The target is an ACT domain protein from Archaea; the sequence shown may be one domain of it.

Target sequence: MAKESIAKQVSALLDTDYYTKRALLMGIANASAVAQMLRREHMPRASFVAIKAAVNRYVEAQEDYEASPDLRNVLSKTKTSITSGVSVIHISPRFRHLLKLGPIYEEASEFAVINSENAITVMVDDELADDVLKLIGKANVMSIERDNSVVLLKSPSKIETTPGFVAFVSDLLARYGINMREYYSCYTDTIFVLSKRDAVRAYEIFESLS

Starting binder sequence: SSFFTLFFRKKSKNKMTKEIFKELMKLLLELYEAVKNGDDKSKKAKKLRKKIQEFLKKHNIDGIKLFFS

Here is the predicted structure of the unmutated complex.
Amino acid sequence: MAKESIAKQVSALLDTDYYTKRALLMGIANASAVAQMLRREHMPRASFVAIKAAVNRYVEAQEDYEASPDLRNVLSKTKTSITSGVSVIHISPRFRHLLKLGPIYEEASEFAVINSENAITVMVDDELADDVLKLIGKANVMSIERDNSVVLLKSPSKIETTPGFVAFVSDLLARYGINMREYYSCYTDTIFVLSKRDAVRAYEIFESLS
Amino acid sequence: SSFFTLFFRKKSKNKMTKEIFKELMKLLLELYEAVKNGDDKSKKAKKLRKKIQEFLKKHNIDGIKLFFS
């Protein structure tokens, strides 16, 4: 019986391993580490060098196939904005007085609350951060990071049924060496919290897509 | 894990008053507590989800994401 080539075996394995495939295409995973894992777990008789070469070729071939027509359409209709001077405050998940943030919400230009099991996160203008801290109380504050910038991608409703949007835009940031401090998704909005320098770079990159 | 996100910018034509914000936050916290400690398909959770959806529509609010597991 004819054996499948190493390249075909690697492609089949990566096509069925969504998280490893994503990590490779986003530039997060090391191709050598993935090749070692594939060799150890699936292809113990194949050479490491051959598996690694196949992994690298897989990544190169996939870049064109990740931008479906639907994805390209959503990207072209996505509007990008940038705002500076934003604070991110992480609060004890046991804090119960979020209703007191009403005056802060009313005054703010940028405002978000993310309520989760492990933390409550408040995003707000730098100018209002101290008012939030006063309302929250220092004992409830887990961390504060000031002087962030926000890059907002406002997309058409089609994004909700279009696979790969977040992966694509995150991959672009990774390829340009841009560190995401925070990431949020809210309805059709994608929100990146970045340094001022990186936010300008991200804005220019994303504007080139529409 | 269960969470909600409320995101807002000042220039939204449909910006909530602080009274509407407080009522929305109350409803979101009630739903979170009901789902976190119990079945997300309970009659209480379903009633709260419907009430929140009607509230968002009534006040034209579009800056919220809910995720419950």

All structures here, and all effects on binding, come from a structure prediction model, not from laboratory tests.

### Phe3→His

The first variant changes Phe3, near the start of the binder's first strand, to histidine. In the starting design, which is the best design so far, Phe3 rests against the target's Ser116.

Predicted outcome for Phe3→His: a large loss of affinity. The model no longer settles on a placement for the binder, so there are no new contacts to read. Histidine keeps an aromatic ring but is more polar than phenylalanine, which may be the problem. A single contact with Ser116 hardly explains so large a drop. The starting design remains the best design so far.

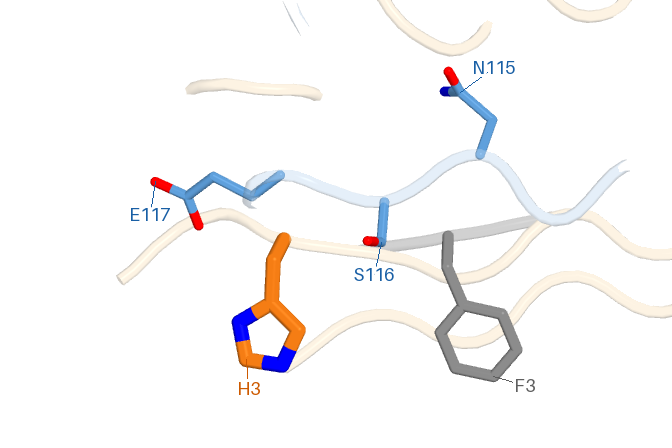
Phe3→His is laid onto the earlier design's pose, with the old side chain gray, the new one orange, and the target's Asn115, Ser116 and Glu117 blue. Here and below, any dashes link polar atoms that lie close in one sampled model; the description keeps to bonds found in a majority of the models.

### Phe4→Leu

Next door, the mutation is Phe4 to leucine. Phe4 packs against the target's Asn115, and the two residues also share a hydrogen bond between their backbones.

Against the best design so far, the Phe4→Leu variant loses heavily on predicted affinity. Again the model finds no dependable placement. Leucine is nonpolar too, but smaller and without a ring, so the loss probably reflects the missing aromatic bulk. The starting design is kept.

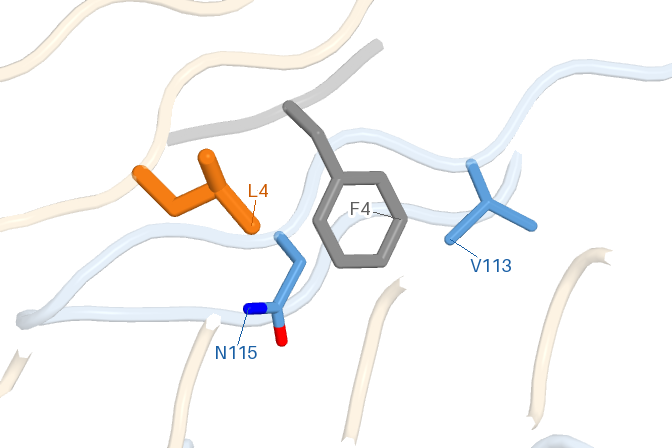
Phe4→Leu laid onto the earlier design's pose, with the target's Val113 and Asn115.

### Lys22→Arg

Lys22 sits on the binder's first helix, where it makes only slight contact with the target's Leu99. This variant replaces it with arginine.

Lys22→Arg looks like a non-event for binding, as far as the model can tell. Arg22 makes the same slight contact with Leu99. Both side chains are long and positively charged, so little changes chemically. The variant is not carried forward.

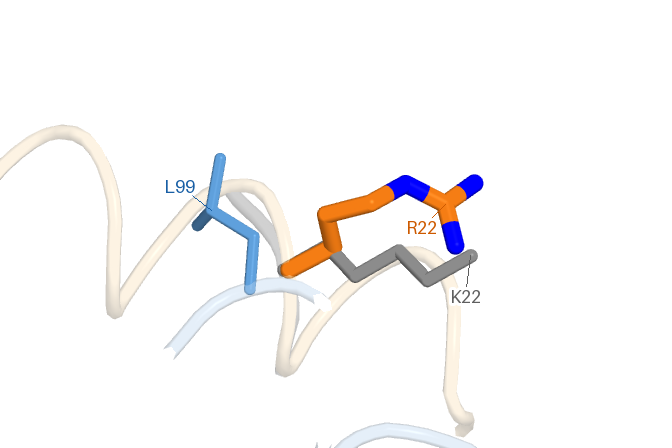
Lys22→Arg beside the target's Leu99.

### Phe3→Leu

This variant returns to Phe3, the residue resting on the target's Ser116, and changes it to leucine.

With Phe3→Leu, the binder ends up binding far worse, according to the prediction. As with histidine here, the model cannot place the binder with confidence. Histidine keeps a ring but adds polarity; leucine stays nonpolar but loses the ring. Together they suggest that position 3 needs a side chain both aromatic and nonpolar, though the contacts alone do not show why. The starting design stays in place.

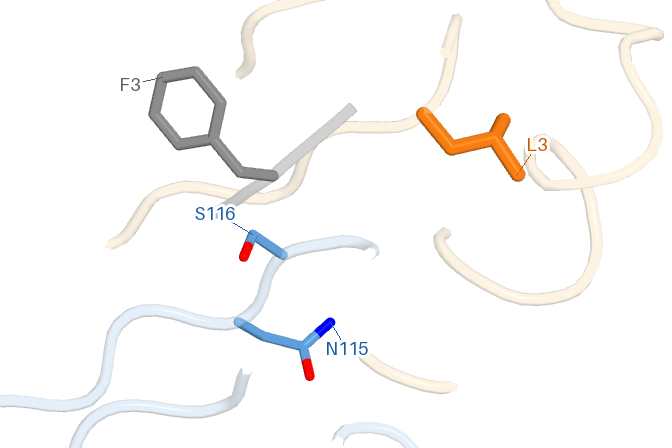
Phe3→Leu laid onto the earlier design's pose, with the target's Asn115 and Ser116.

### Asp62→Ser

Asp62 lies in a loop just before the binder's second strand and only grazes the target's Tyr187. Here it becomes serine.

When Asp62→Ser goes into the binder, predicted affinity for the target holds. Ser62 now packs against Tyr187, while binder residues Leu6 and Lys65 pick up contacts with the target's Phe111 and Ser185. These additions bring no predicted benefit, perhaps because serine is small and offers little surface. The starting design is still the best design so far.

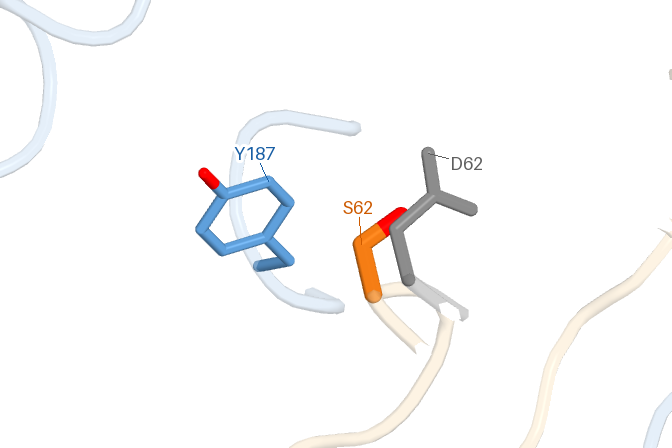
Asp62→Ser beside the target's Tyr187.

### Leu6→Val

Leu6, in the middle of the first strand, forms a backbone-to-backbone hydrogen bond with the target's Val113. The mutation shortens its side chain to valine.

In short, the model predicts much weaker binding for Leu6→Val. No trustworthy placement emerges for the variant. Valine can still offer its backbone, so the smaller nonpolar side chain is the likelier cause, although the listed contacts do not prove it. The variant is set aside.

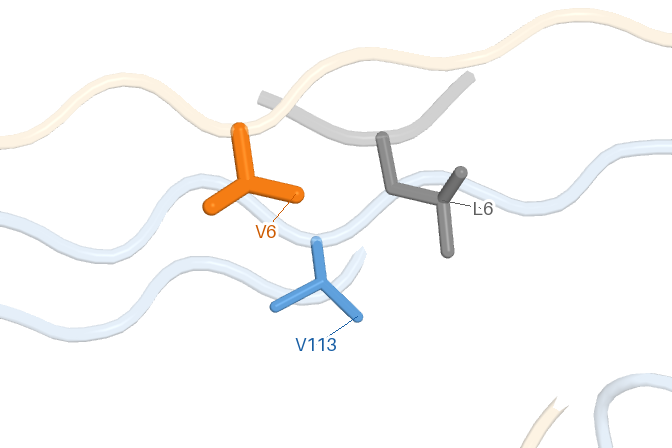
Leu6→Val laid onto the earlier design's pose, with the target's Val113.

### Thr5→Asp

Thr5, also on the first strand, packs against the target's Ile114 and Cys186. This variant puts aspartate there.

The predicted outcome for Thr5→Asp is a loss of affinity, clear but not among the largest. The model gives no reliable placement. Aspartate brings a negative charge to a spot beside nonpolar Ile114, which offers it no obvious partner, and that is the probable reason. The starting design is retained.

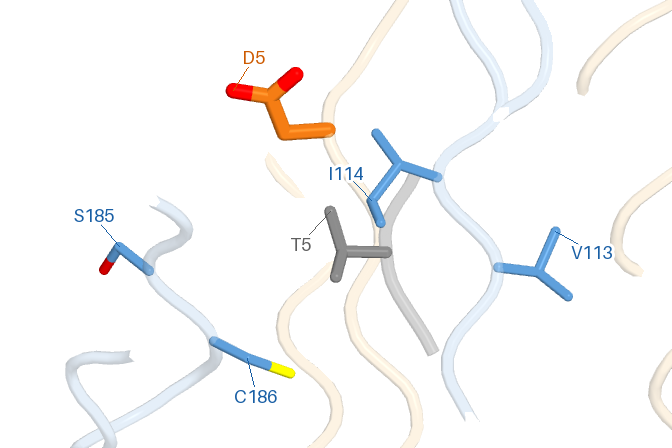
Thr5→Asp laid onto the earlier design's pose, with the target's Val113, Ile114, Ser185 and Cys186.

### Tyr32→Gln

Tyr32 is on the first helix, brushing the target's Asn115, Ser116 and Glu117 without settling on any of them. The mutation replaces it with glutamine.

Against the best design so far, the Tyr32→Gln variant wins on predicted affinity. Gln32 forms a hydrogen bond with Asn115, while the neighboring binder residue Glu33 gives up its salt bridge with the target's Arg96. A polar side chain probably suits these polar neighbors better than a loosely placed ring. This variant becomes the best design so far, and Gln32 is carried forward.

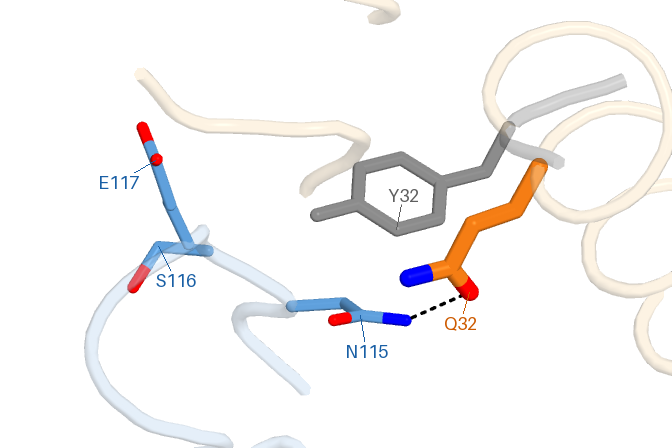
Tyr32→Gln with the target's Asn115, Ser116 and Glu117.

### Lys22→Glu

Position 22 on the first helix comes up again, this time with glutamate in place of the lysine that lightly touches the target's Leu99.

By prediction, Lys22→Glu is a gain for binding. Glu22 packs against Leu99 and Gly102, and binder residue Phe21 gains contact with Leu101, though binder residue Lys18 loses its salt bridge with the target's Glu106. Arginine, which keeps the positive charge, changed nothing here, so the reversed charge may be what helps; the contacts do not show how. The variant, which also carries Gln32, is the new best design so far.

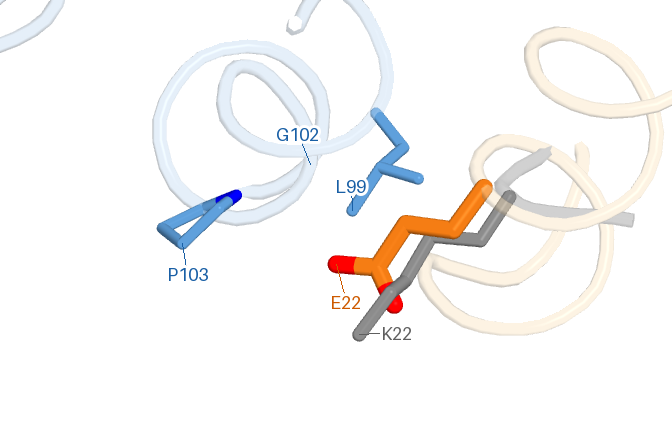
Lys22→Glu with the target's Leu99, Gly102 and Pro103.

### Lys65→Gln

Lys65 is on the binder's second strand, hydrogen-bonded to the target's Ser185 and packed against Cys186. It is changed to glutamine.

With Lys65→Gln, the binder is expected to bind about as well as before. Gln65 still packs on Cys186 and exchanges the bond to Ser185 for one to the backbone of Tyr187. Elsewhere, binder residue Phe7 gains contact with Glu110, and Lys15 loses its bond to the backbone of Glu106. Glutamine is uncharged but still polar, so one hydrogen bond plausibly stands in for another. The design with Gln32 and Glu22 stays on top.

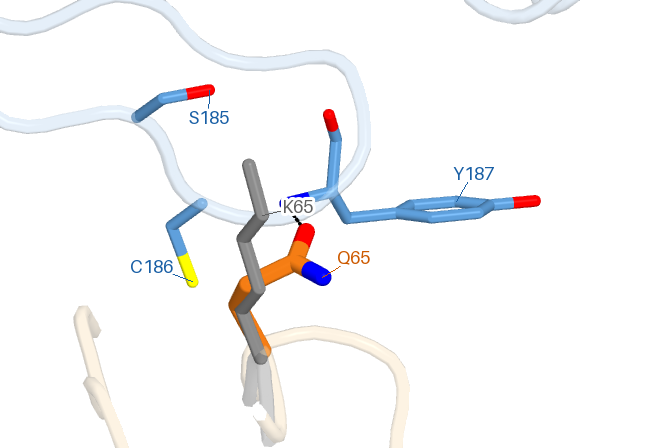
Lys65→Gln with the target's Ser185, Cys186 and Tyr187.

### Leu6→Lys

Now Leu6, whose backbone is bonded to that of the target's Val113, becomes lysine.

When Leu6→Lys is put into the binder, predicted affinity for the target falls steeply. The model cannot settle on a placement. Lysine is long enough but carries a charge, which likely suits a position next to Val113 poorly. The best design so far is unchanged.

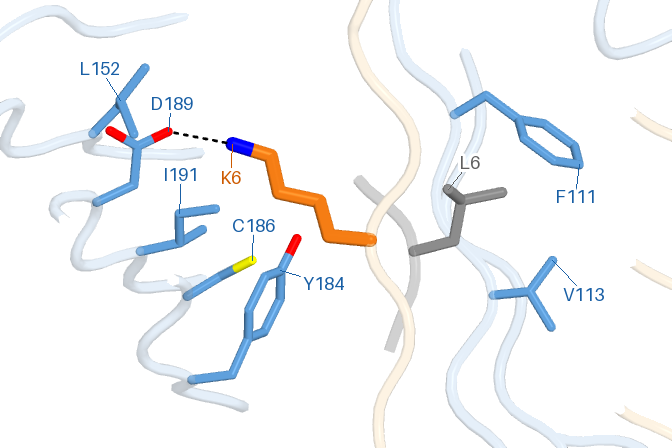
Leu6→Lys with nearby target residues, including Phe111, Val113, Leu152, Tyr184 and Cys186.

### Arg9→His

Arg9, at the end of the first strand, is richly connected: hydrogen bonds to the target's Ser81 and Thr83, a salt bridge with Glu110, and packing on Glu110 and Leu152. The mutation makes it histidine.

In short, Arg9→His is likely to leave binding unchanged. His9 keeps only the packing on Leu152. Losing a salt bridge and two hydrogen bonds might be expected to cost something, and the contacts do not explain why it does not. The variant is not carried forward.

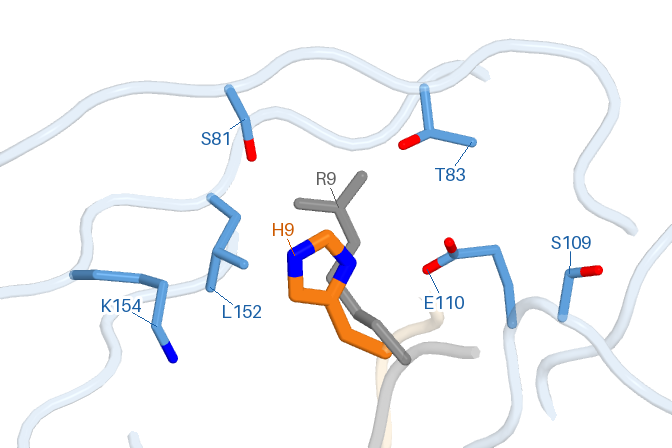
Arg9→His with target residues including Ser81, Thr83, Glu110 and Leu152.

### Leu6→Phe

This variant gives position 6 a phenylalanine in place of the leucine whose backbone bonds to that of the target's Val113.

The predicted outcome for Leu6→Phe is a large gain of affinity. Phe6 packs on Val113 and Asn115, and its backbone bond moves from Val113 to Asn115. Nearby, binder residue Thr5 leaves Ile114 for Asn115 and Ser116, and Arg9 reaches Ala112, while Lys10 and Lys15 lose their packing on Ser109 and Tyr105. Valine is smaller and lysine is charged, and both fared badly here, so a large nonpolar ring probably fills this place better. The variant, with Gln32 and Glu22, becomes the best design so far.

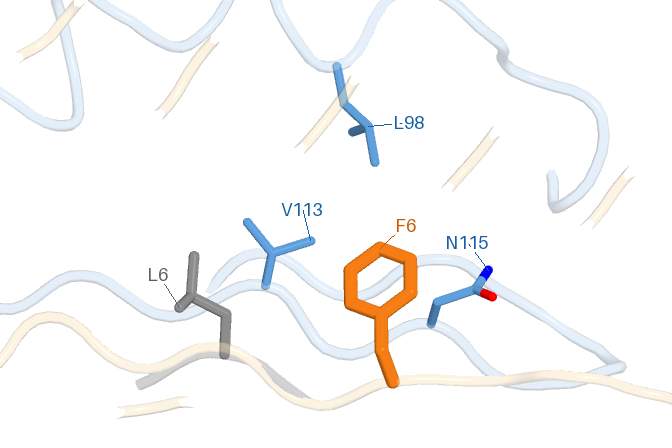
Leu6→Phe, with the old binder laid onto the new pose, and the target's Leu98, Val113 and Asn115.

### Phe7→Ile

Phe7 follows on the first strand, packed against the target's Ile114, Tyr184, Ser185, Cys186 and Ile191. Here it becomes isoleucine.

Against the best design so far, the Phe7→Ile variant ties on predicted affinity. Ile7 holds on to Ile114, Tyr184 and Cys186 but no longer reaches Ser185 or Ile191. Both side chains are nonpolar, which is probably what matters most at this position. The best design so far keeps its phenylalanine.

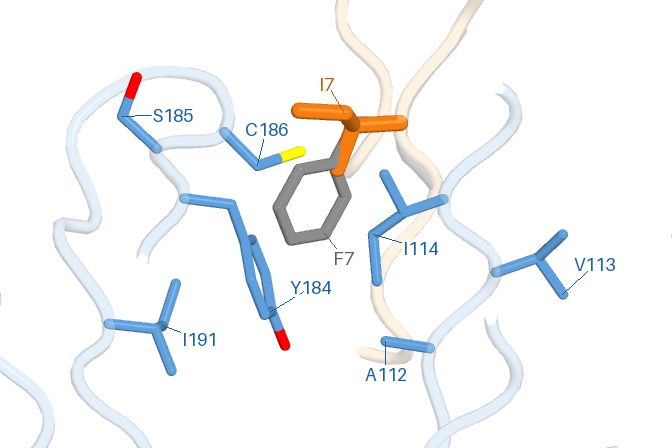
Phe7→Ile with target residues including Ile114, Tyr184, Ser185, Cys186 and Ile191.

### Phe21→Leu

Phe21, on the first helix, packs against the target's Leu101, Gly102, Tyr105 and Phe111. The mutation trims it to leucine.

Phe21→Leu is, in the model's view, a heavy loss for binding. Leu21 touches only Tyr105. Binder residues Lys10, Met25 and Gln32 also lose contacts with Glu106, Leu98 and Arg96, respectively, and a regained salt bridge between Glu33 and Arg96 does not make up for it. Leucine is probably too small, and lacks the ring, to cover this patch. The variant is dropped.

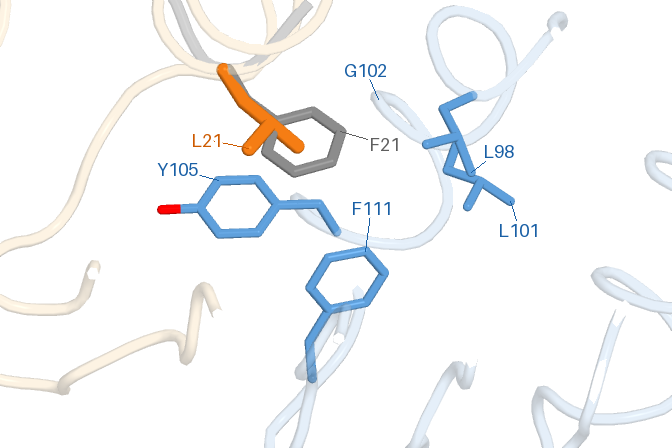
Phe21→Leu with the target's Leu98, Leu101, Gly102, Tyr105 and Phe111.

### The best design overall

The best design overall is the starting sequence with Leu6→Phe/Lys22→Glu/Tyr32→Gln, and its predicted affinity is far better than the start's.

Final binder sequence: SSFFTFFFRKKSKNKMTKEIFEELMKLLLELQEAVKNGDDKSKKAKKLRKKIQEFLKKHNIDGIKLFFS

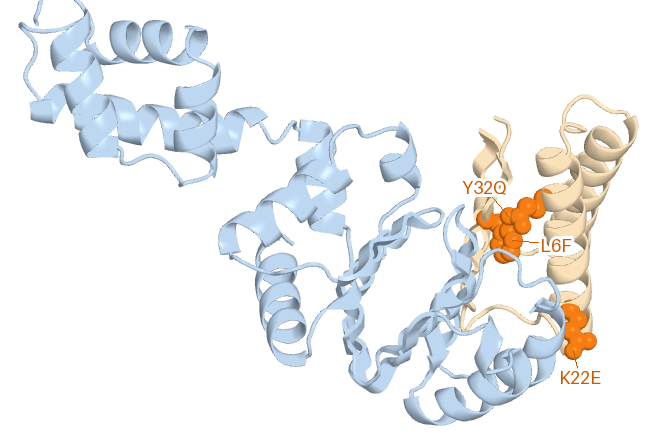
The whole final complex, target pale blue and binder pale orange, with the side chains that differ from the start as orange spheres.

### What this target wants from a binder

The predictions favor a binder that lays a largely nonpolar strand along the target's edge from Ala112 to Ser116. Position 6 rewards a large aromatic side chain and punishes a smaller or charged one. Position 3 favors phenylalanine over both histidine and leucine. Position 7 accepts phenylalanine or isoleucine, and position 5 is better without a negative charge. Phe4 also looked essential, but it was tested before Phe6 arrived and makes no listed contact in the final complex, so its role there is less certain.

On the helix, Phe21 is the key residue, covering Leu101, Gly102, Tyr105 and Phe111, with Met25 and Leu29 packing on Leu98 beside it; those two were never varied. Around this core, polar side chains can help: glutamate at 22, where a positive charge brings no benefit, and glutamine at 32, near Arg96 and Asn115.

Positions 9, 62 and 65 tolerate the single changes tried, so they look like poor places to seek large gains. Above all, the predictions advise against trimming the aromatic residues at 3, 6 and 21, and against placing a negative charge at position 5 or a positive one at position 6.